Reading mutations in a minibinder for a Frondihabitans restriction endonuclease

The target is a restriction endonuclease, or possibly one domain of it, from an unclassified Frondihabitans.

Target sequence: MAMGDSSNSSSGMQFRSGVVDFLEASGVPVERVKSPGRFKLSEAISEDRPRGDIQGVEGWVINTRARPLNTIAQGDDEAKRDAEHDGAPYAATIWRRPGGKLKDSLVVLDISAFSDLLRRDLERVEL

Starting binder sequence: HDYEIEESGPGGNIISLRQRPDLVSFDELARFVYENVRHVVDSLDDVEIYDNDDGYYMAKVRLPKSKRKAMRRAFNRVAEDVRRQ

The two are predicted to dock like this:
Amino acid sequence: MAMGDSSNSSSGMQFRSGVVDFLEASGVPVERVKSPGRFKLSEAISEDRPRGDIQGVEGWVINTRARPLNTIAQGDDEAKRDAEHDGAPYAATIWRRPGGKLKDSLVVLDISAFSDLLRRDLERVEL
Amino acid sequence: HDYEIEESGPGGNIISLRQRPDLVSFDELARFVYENVRHVVDSLDDVEIYDNDDGYYMAKVRLPKSKRKAMRRAFNRVAEDVRRQ
């Protein structure tokens, strides 16, 4: 019985779609793509291919993951490489929490990015 | 297992590679697949690469029976390239 025969192969696409829905409802300008995360080989190797599982958010590469959390560091490395490739200052990976609801999803940033965002938030002028 | 090669579809005309994602990045895998399959397929568009989200990266191709052996060898070489990284 092969591990790759899981009927759950679309669960990542469902999670990604949910994240898009959440971000849209929150007012984030996300873009829906036709076949997220699935590429013809010519596309996959293209230097012009936009990186990131979530598109439309200027200055960000945002990936989503619905796999076990023991690969968080590798996911962070991938998002940072994707951001470097695209010239985006920020990289984030959004992880599905096992047994959790979409609103319980984890956002992983490295501490450098978090510190920058926190400093900017603390420096904002009161309205 | 670090990887698995599977034949499926009508008459076994679909060859798939399942690769552990913690051993290679998606972009590196795409490049290894390109380097090893470009001489076997008629078009790069016949090959798809994706994350199936069960913890594996996938490369999948439909091709005639006469090319199955060459494709299996190409996918084994991809896995070898991953190990040598």

All structures and effects described here come from a computer model, and real binding may differ.

True or false: compared with the template (the best design so far, here the starting binder), D45W/D51Q changes binding very little.

Prediction: False; binding deteriorates sharply. In the template, loop residue D45 hydrogen-bonds to target S42, and strand residue D51 forms a salt bridge with target R67. The mutant cannot be placed reliably on the target. A bulky tryptophan is a poor substitute for a small polar group, and glutamine lacks the charge that attracts arginine, so either could be responsible.

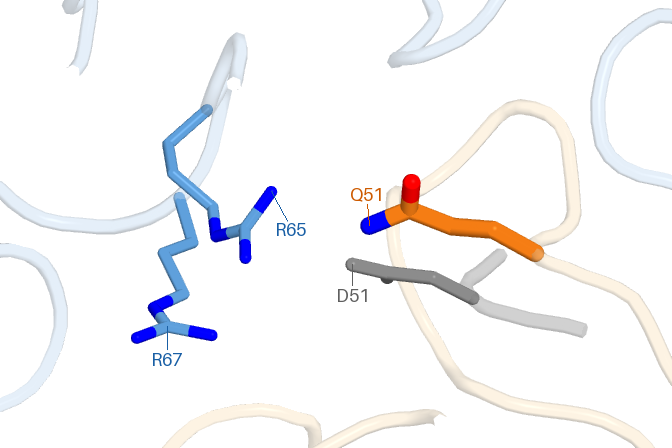
D51Q near target R65 and R67, with the old side chain in gray, the new one in orange and target residues in blue. Each close-up shows one of several predicted models, with close polar atoms joined by dashes; the text follows the consensus of the predictions, so the two can differ.

Suppose you could order the A30Y/E48R mutant. Would it bind better or worse than the template?

Prediction: Worse; binding drops steeply. A30, in the binder's first helix, rests against target A44, while strand residue E48 pairs with target R38. No dependable complex emerges for the mutant. Tyrosine may be too large for the alanine's place, and arginine at 48 would turn an attraction into a repulsion.

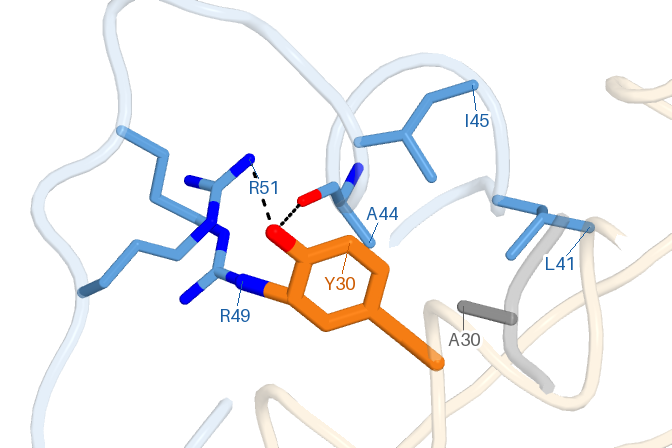
A30Y with target L41, A44, I45, R49 and R51.

Evaluate D27E/A30P: better binder, worse binder, or equivalent?

Prediction: Worse binder. On the first helix, E27 keeps the aspartate's salt bridges to target R49 and R51, but now presses against target D82 and also approaches target D53, both acidic. P30 still touches target A44, though proline tends to distort helices. The binder shifts, and its own D53 leaves target G12. Repulsion and helix strain are both plausible causes.

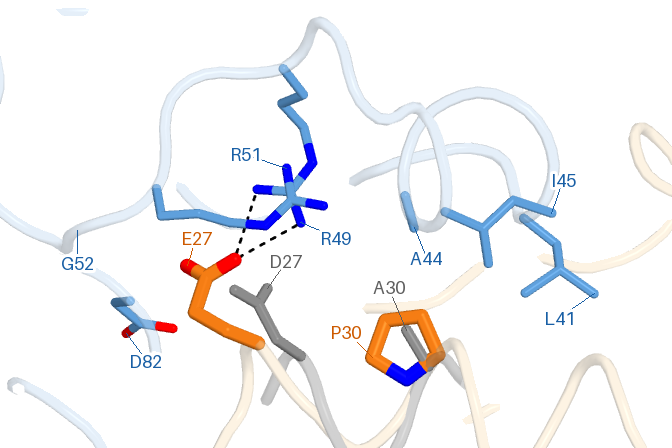
D27E/A30P near target A44, R49, R51 and D82, with the old binder overlaid on the new pose.

Does E48M/N52G weaken the interaction between binder and target?

Prediction: Yes, it weakens the interaction. M48 lies along target R38, F39 and K40 but cannot make the glutamate's salt bridge to R38. Loop position 52 has no lasting contact either way. The binder moves, bringing its I49 against target F39 and its D53 away from target G12. The extra nonpolar contact may not repay the lost charge pair, although glycine could also loosen the loop.

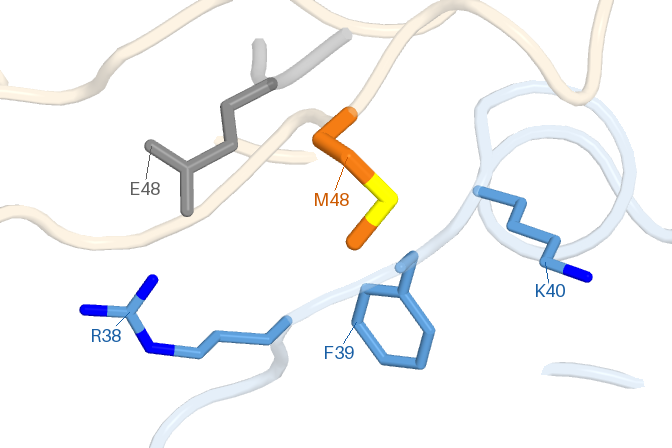
E48M beside target R38, F39 and K40.

Which better describes P21G/N52D: a stronger binder than the template, or a weaker one?

Prediction: Neither; it binds equivalently. Loop residue 21 trades the proline's contact with target R67 for a backbone hydrogen bond to target Q74, and D52 gains a backbone hydrogen bond to target S10. Binder I49 also meets target F39, and binder D53 bonds to the backbone of target A66. New contacts evidently need not add up to a better design.

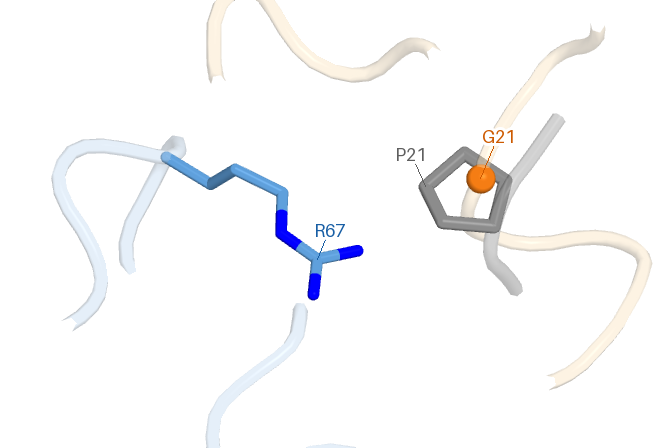
P21G next to target R67.

True or false: compared with the template, P21R/V40I changes binding very little.

Prediction: True. R21 retains contact with target R67 and adds a salt bridge to target E78, but it also brings positive charge close to target R65 and R67. Attraction and repulsion may cancel. Position 40, in the first helix, has no regular target partner as valine or isoleucine.

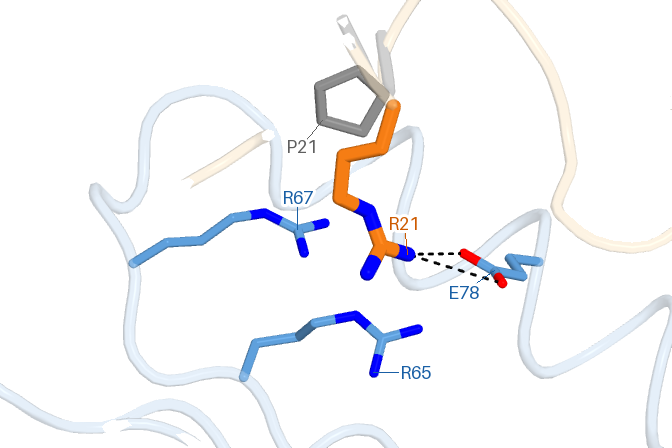
P21R among target R65, R67 and E78.

If you ordered E4F/L23M, should you expect better or worse binding than the template's?

Prediction: Neither, it is about the same. Position 4, on the binder's first strand, stays off the interface. Loop residue L23 only grazes target Q74, and methionine gives up that touch. Binder D53 picks up a contact with target A66, but the mutated sites had little to lose.

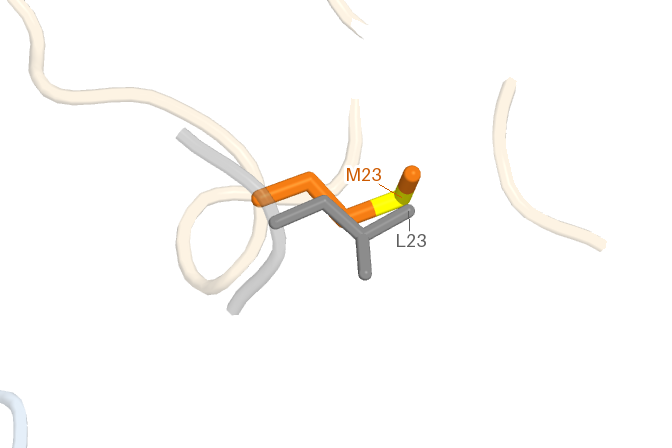
L23M, with no target residue near enough to be drawn.

Evaluate V40I/N52D: is the binder better, worse, or equivalent?

Prediction: Equivalent. Neither position holds a persistent target contact before or after, so the bond from D52 to target S10 seen with P21G does not recur. Binder D53 merely exchanges target G12 for S10, which suggests that this loop has several comparable resting places.

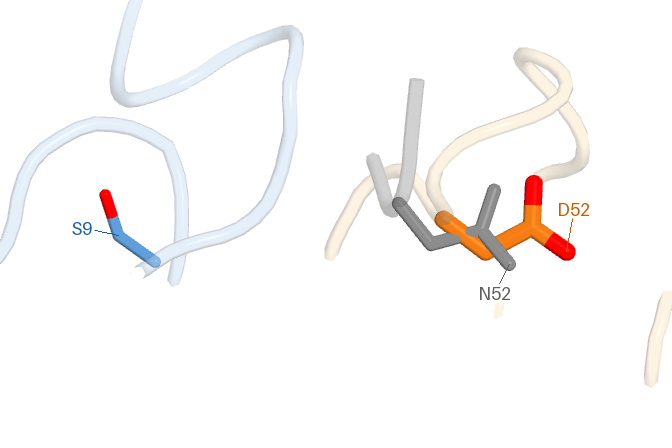
N52D near target S9.

Does R18K/D54L loosen the binder's hold on the target?

Prediction: No, the interaction is essentially unaffected. R18, on the second strand, brushes target M3 and G4, and loop residue D54 brushes target N8 and S11. Neither replacement keeps a stable contact. These glancing encounters with the target's N-terminal stretch appear to contribute little.

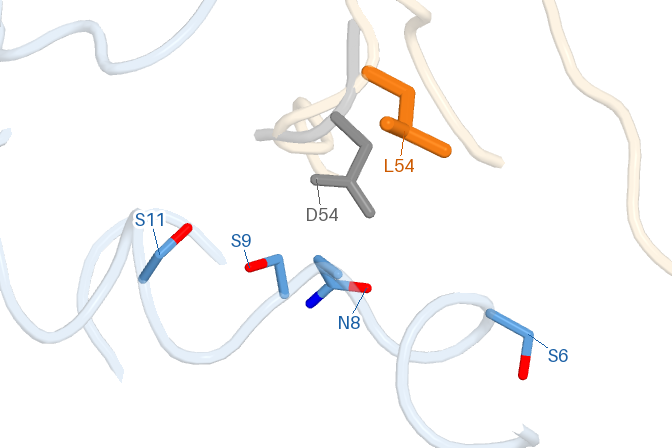
D54L with target S6, N8, S9 and S11.

Is F26I/Y56S better described as a stronger binder than the template, or a weaker one?

Prediction: A weaker one. F26 extends from the first helix to meet target F39, and the shorter, branched isoleucine loses that contact. Binder D53 also moves from target G12 to S9. Losing the aromatic pairing is the likelier cause, but Y56S, though off the interface, could unsettle the binder's fourth strand.

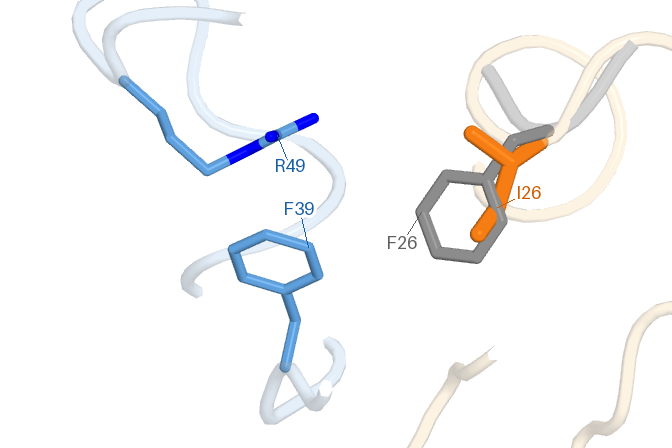
F26I near target F39 and R49.

True or false: A30E/V37Q leaves binding close to the template's.

Prediction: False; binding deteriorates greatly. Both sites lie on the first helix, where A30 meets target A44 and V37 lightly touches target L41. The model finds no convincing placement for the mutant. Longer, polar side chains probably suit this close, nonpolar surface poorly, though their separate effects are unknown.

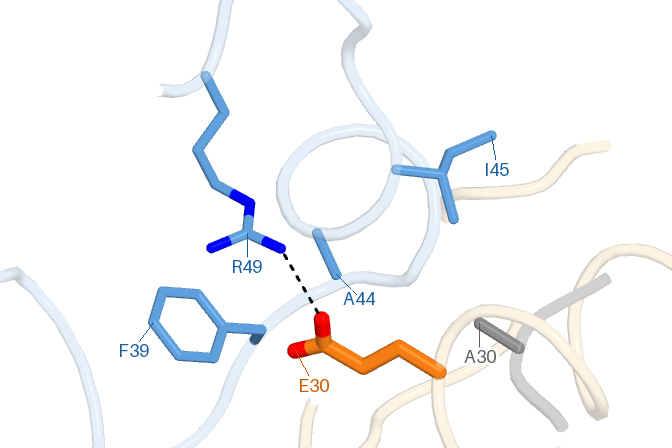
A30E with target F39, A44, I45 and R49.

You are considering ordering P21A/Y57F. Does it bind better or worse than the template?

Prediction: Better; binding improves. A21 leaves target R67 and makes a backbone hydrogen bond to target Q74. On the fourth strand, F57 lacks the hydroxyl that linked tyrosine to target E78. Binder D53 settles against target A66 and bonds to its backbone. The glycine mutant at 21 gained similar bonds without benefit, so the contacts do not fully explain the improvement. Both mutations enter the template.

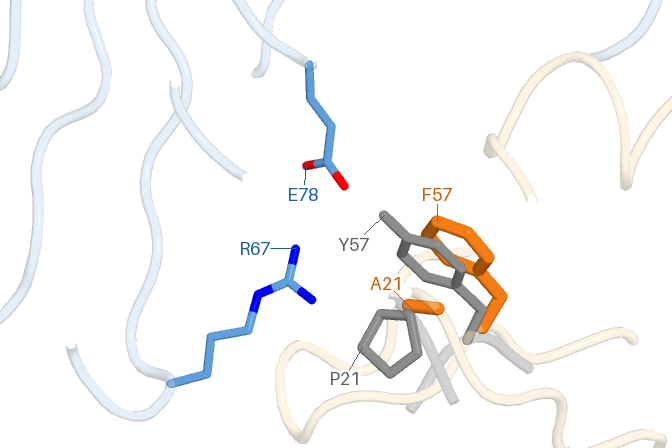
P21A/Y57F with target R67 and E78.

Evaluate D27S/D53E against this template: better, worse, or equivalent?

Prediction: Worse binder. Small, neutral S27 scarcely reaches target R49 and R51, losing the aspartate's salt bridges. The longer E53 stays by target G12 and finds a salt bridge to target R16, but abandons target R65 and A66, including the backbone bond. The new charge pair apparently cannot cover the combined losses.

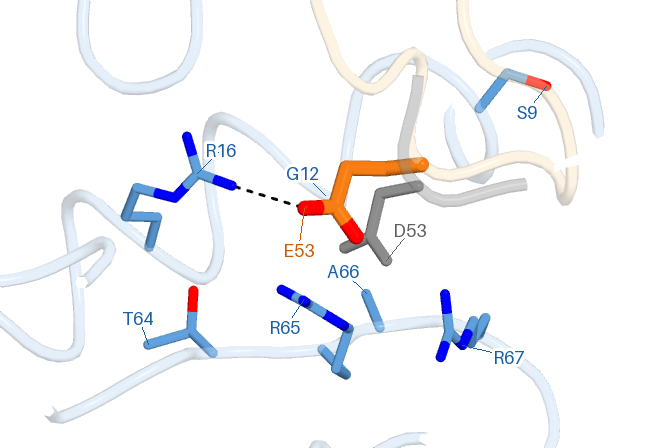
D53E with target G12, R16, R65, A66 and R67.

Does D22S/R31E weaken the interaction?

Prediction: No, the interaction tightens. Loop position 22 skims target Q74 and helix position 31 skims target I45, both before and after. Elsewhere, binder D51 gains a backbone-to-backbone hydrogen bond with target G37, while binder D53 eases off target A66. Glutamate at 31 might suit the arginine-rich target surface, but the local contacts reveal no clear cause. The template takes on both mutations.

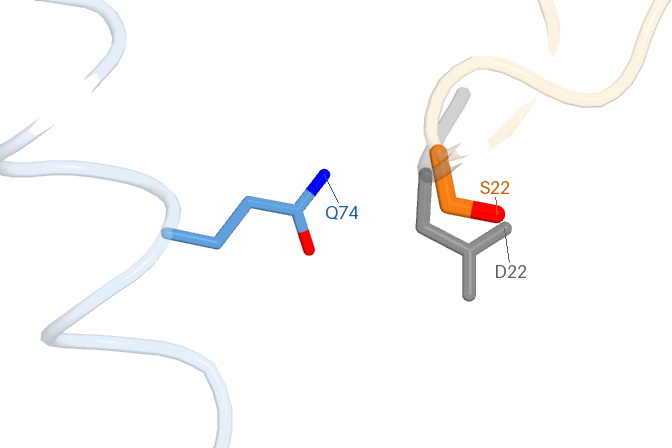
D22S beside target Q74.

Which fits A30Y/Y50W: a stronger binder than the template, or a weaker one?

Prediction: A much weaker one. In the template, A30 sits against target A44 and strand residue Y50 against target R38. With both enlarged, no trustworthy binding arrangement is found. Every mutant with tyrosine or glutamate at 30 has fared this way, which points to a lack of room there, although each carried another mutation.

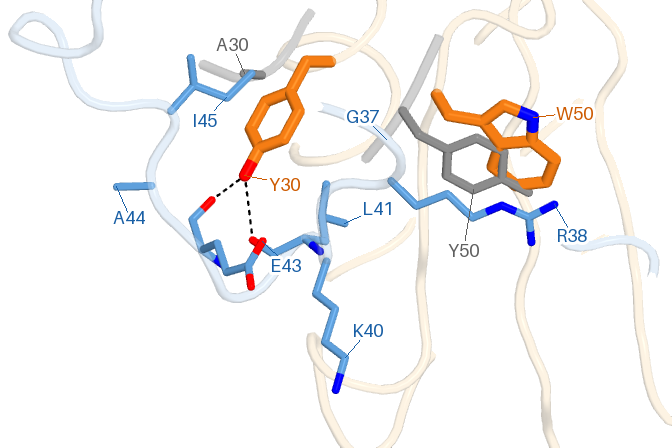
A30Y/Y50W with target R38, K40, L41, A44 and I45.

True or false: compared with the template, D27E/Y50W hardly changes binding.

Prediction: False; binding deteriorates. E27 preserves the salt bridges to target R49 and R51 and remains near acidic target D82. W50 still covers target R38 and reaches target N8, but neighboring binder D51 loses its backbone bond to target G37. Either larger side chain may disturb the fit. Since this mutant still docks with W50, A30Y looks like the main problem in the previous one.

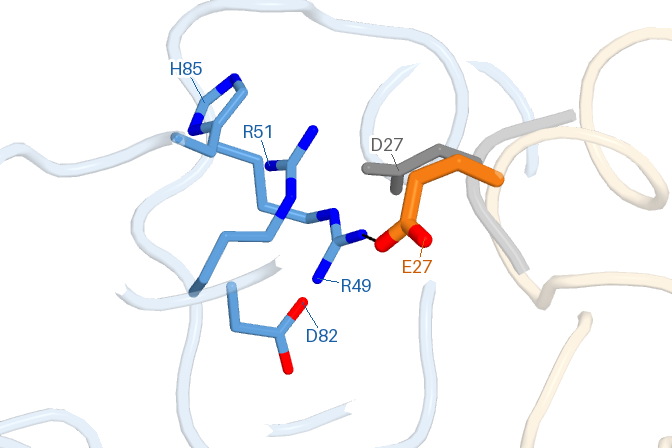
D27E with target R49, R51, D82 and H85.

Before ordering I49V/N52S, would you expect it to bind better or worse than the template?

Prediction: Worse; binding drops. V49 keeps the strand's backbone hydrogen bond to target F39 but, one carbon shorter, loses the isoleucine's side-chain contact with it. Position 52 makes only faint contacts either way. Binder D51 also loses its bond to target G37, and binder D53 its salt bridge to target R67. Poorer filling at 49 may loosen the strand, though serine could affect the adjoining loop.

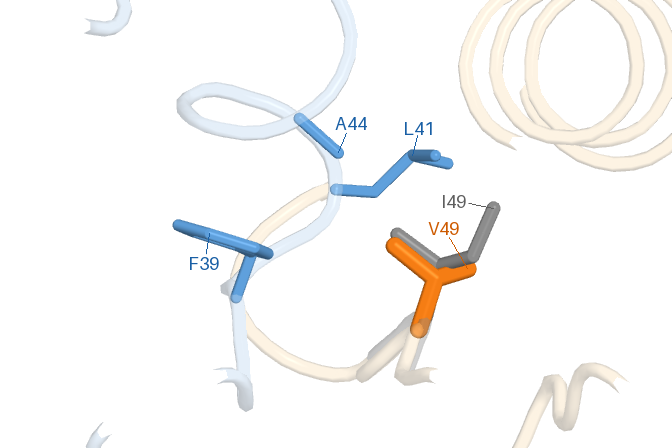
I49V near target F39, L41 and A44.

Evaluate V40I/Y50F: better binder, worse binder, or equivalent?

Prediction: Better binder. F50 keeps an aromatic ring against target R38 while shedding the hydroxyl, and I40 stays clear of the target. Binder F26 gains contact with target A44, though binder D51 nears the like-charged target D53. V40I appeared earlier in mutants that changed little, hinting that Y50F matters more without proving it. Both mutations join the template.

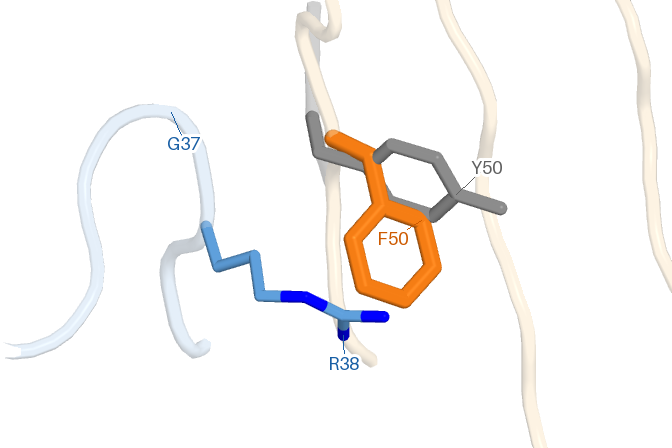
Y50F beside target G37 and R38.

Does F26M/D51E weaken the binder's interaction with the target?

Prediction: Yes, it weakens the interaction severely. F26 nestles among target F39, A44 and R49, whereas M26 only brushes target G37. E51 forms salt bridges with target R65 and R67 but loses the backbone bond to G37. The binder shifts, its N52 leaving target S10 and its D53 leaving target G12 and R65. The new salt bridges seem unable to replace the aromatic anchor and the strand's alignment.

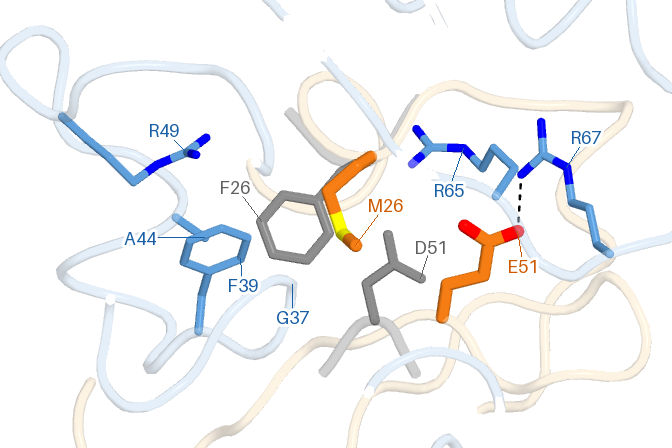
F26M/D51E with target G37, F39, A44, R49, R65 and R67.

The best design overall is the last template, P21A/D22S/R31E/V40I/Y50F/Y57F. It is predicted to bind far better than the starting binder, with a confidently modelled interface.

Final binder sequence: HDYEIEESGPGGNIISLRQRASLVSFDELAEFVYENVRHIVDSLDDVEIFDNDDGYFMAKVRLPKSKRKAMRRAFNRVAEDVRRQ

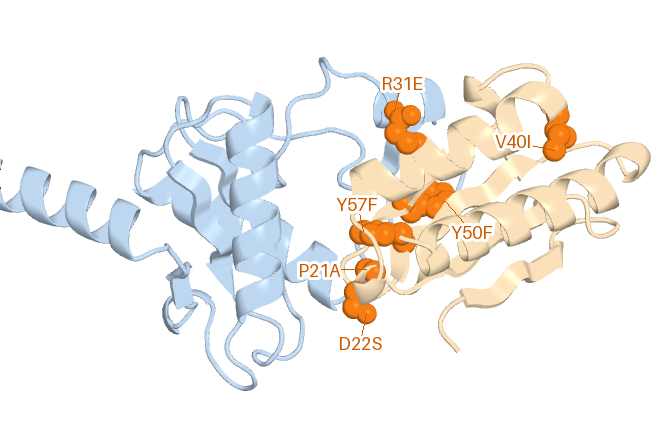
The final complex, with the target in pale blue, the binder in pale orange and side chains that differ from the start as orange spheres.

What does this target want from a binder? The predictions favor a strand whose backbone pairs with target L41, F39 and G37 through binder V47, I49 and D51. Along it, they favor acidic E48 and aromatic F50 against target R38, and a full-sized isoleucine at 49. Just before the strand, binder L44 meets target L41 and S42, and binder D45 bonds to S42. Just after it, binder D53 engages target R65, A66 and R67.

On the binder's helix, the predictions favor aromatic F26 against target F39, a short acid at 27 for target R49 and R51, and a small alanine at 30 opposite target A44, with V33 and Y34 covering the nonpolar patch at target L41 and I45. Binder positions 4, 18, 23, 40 and 54 appear more tolerant.

Because the mutations came in pairs, these preferences are inferences. The predictions argue against bulk or proline at 30, losing the ring at 26, removing the charge at 27, 45, 48 or 51, and lengthening the aspartates at 27, 51 or 53, even when doing so offers a new salt bridge.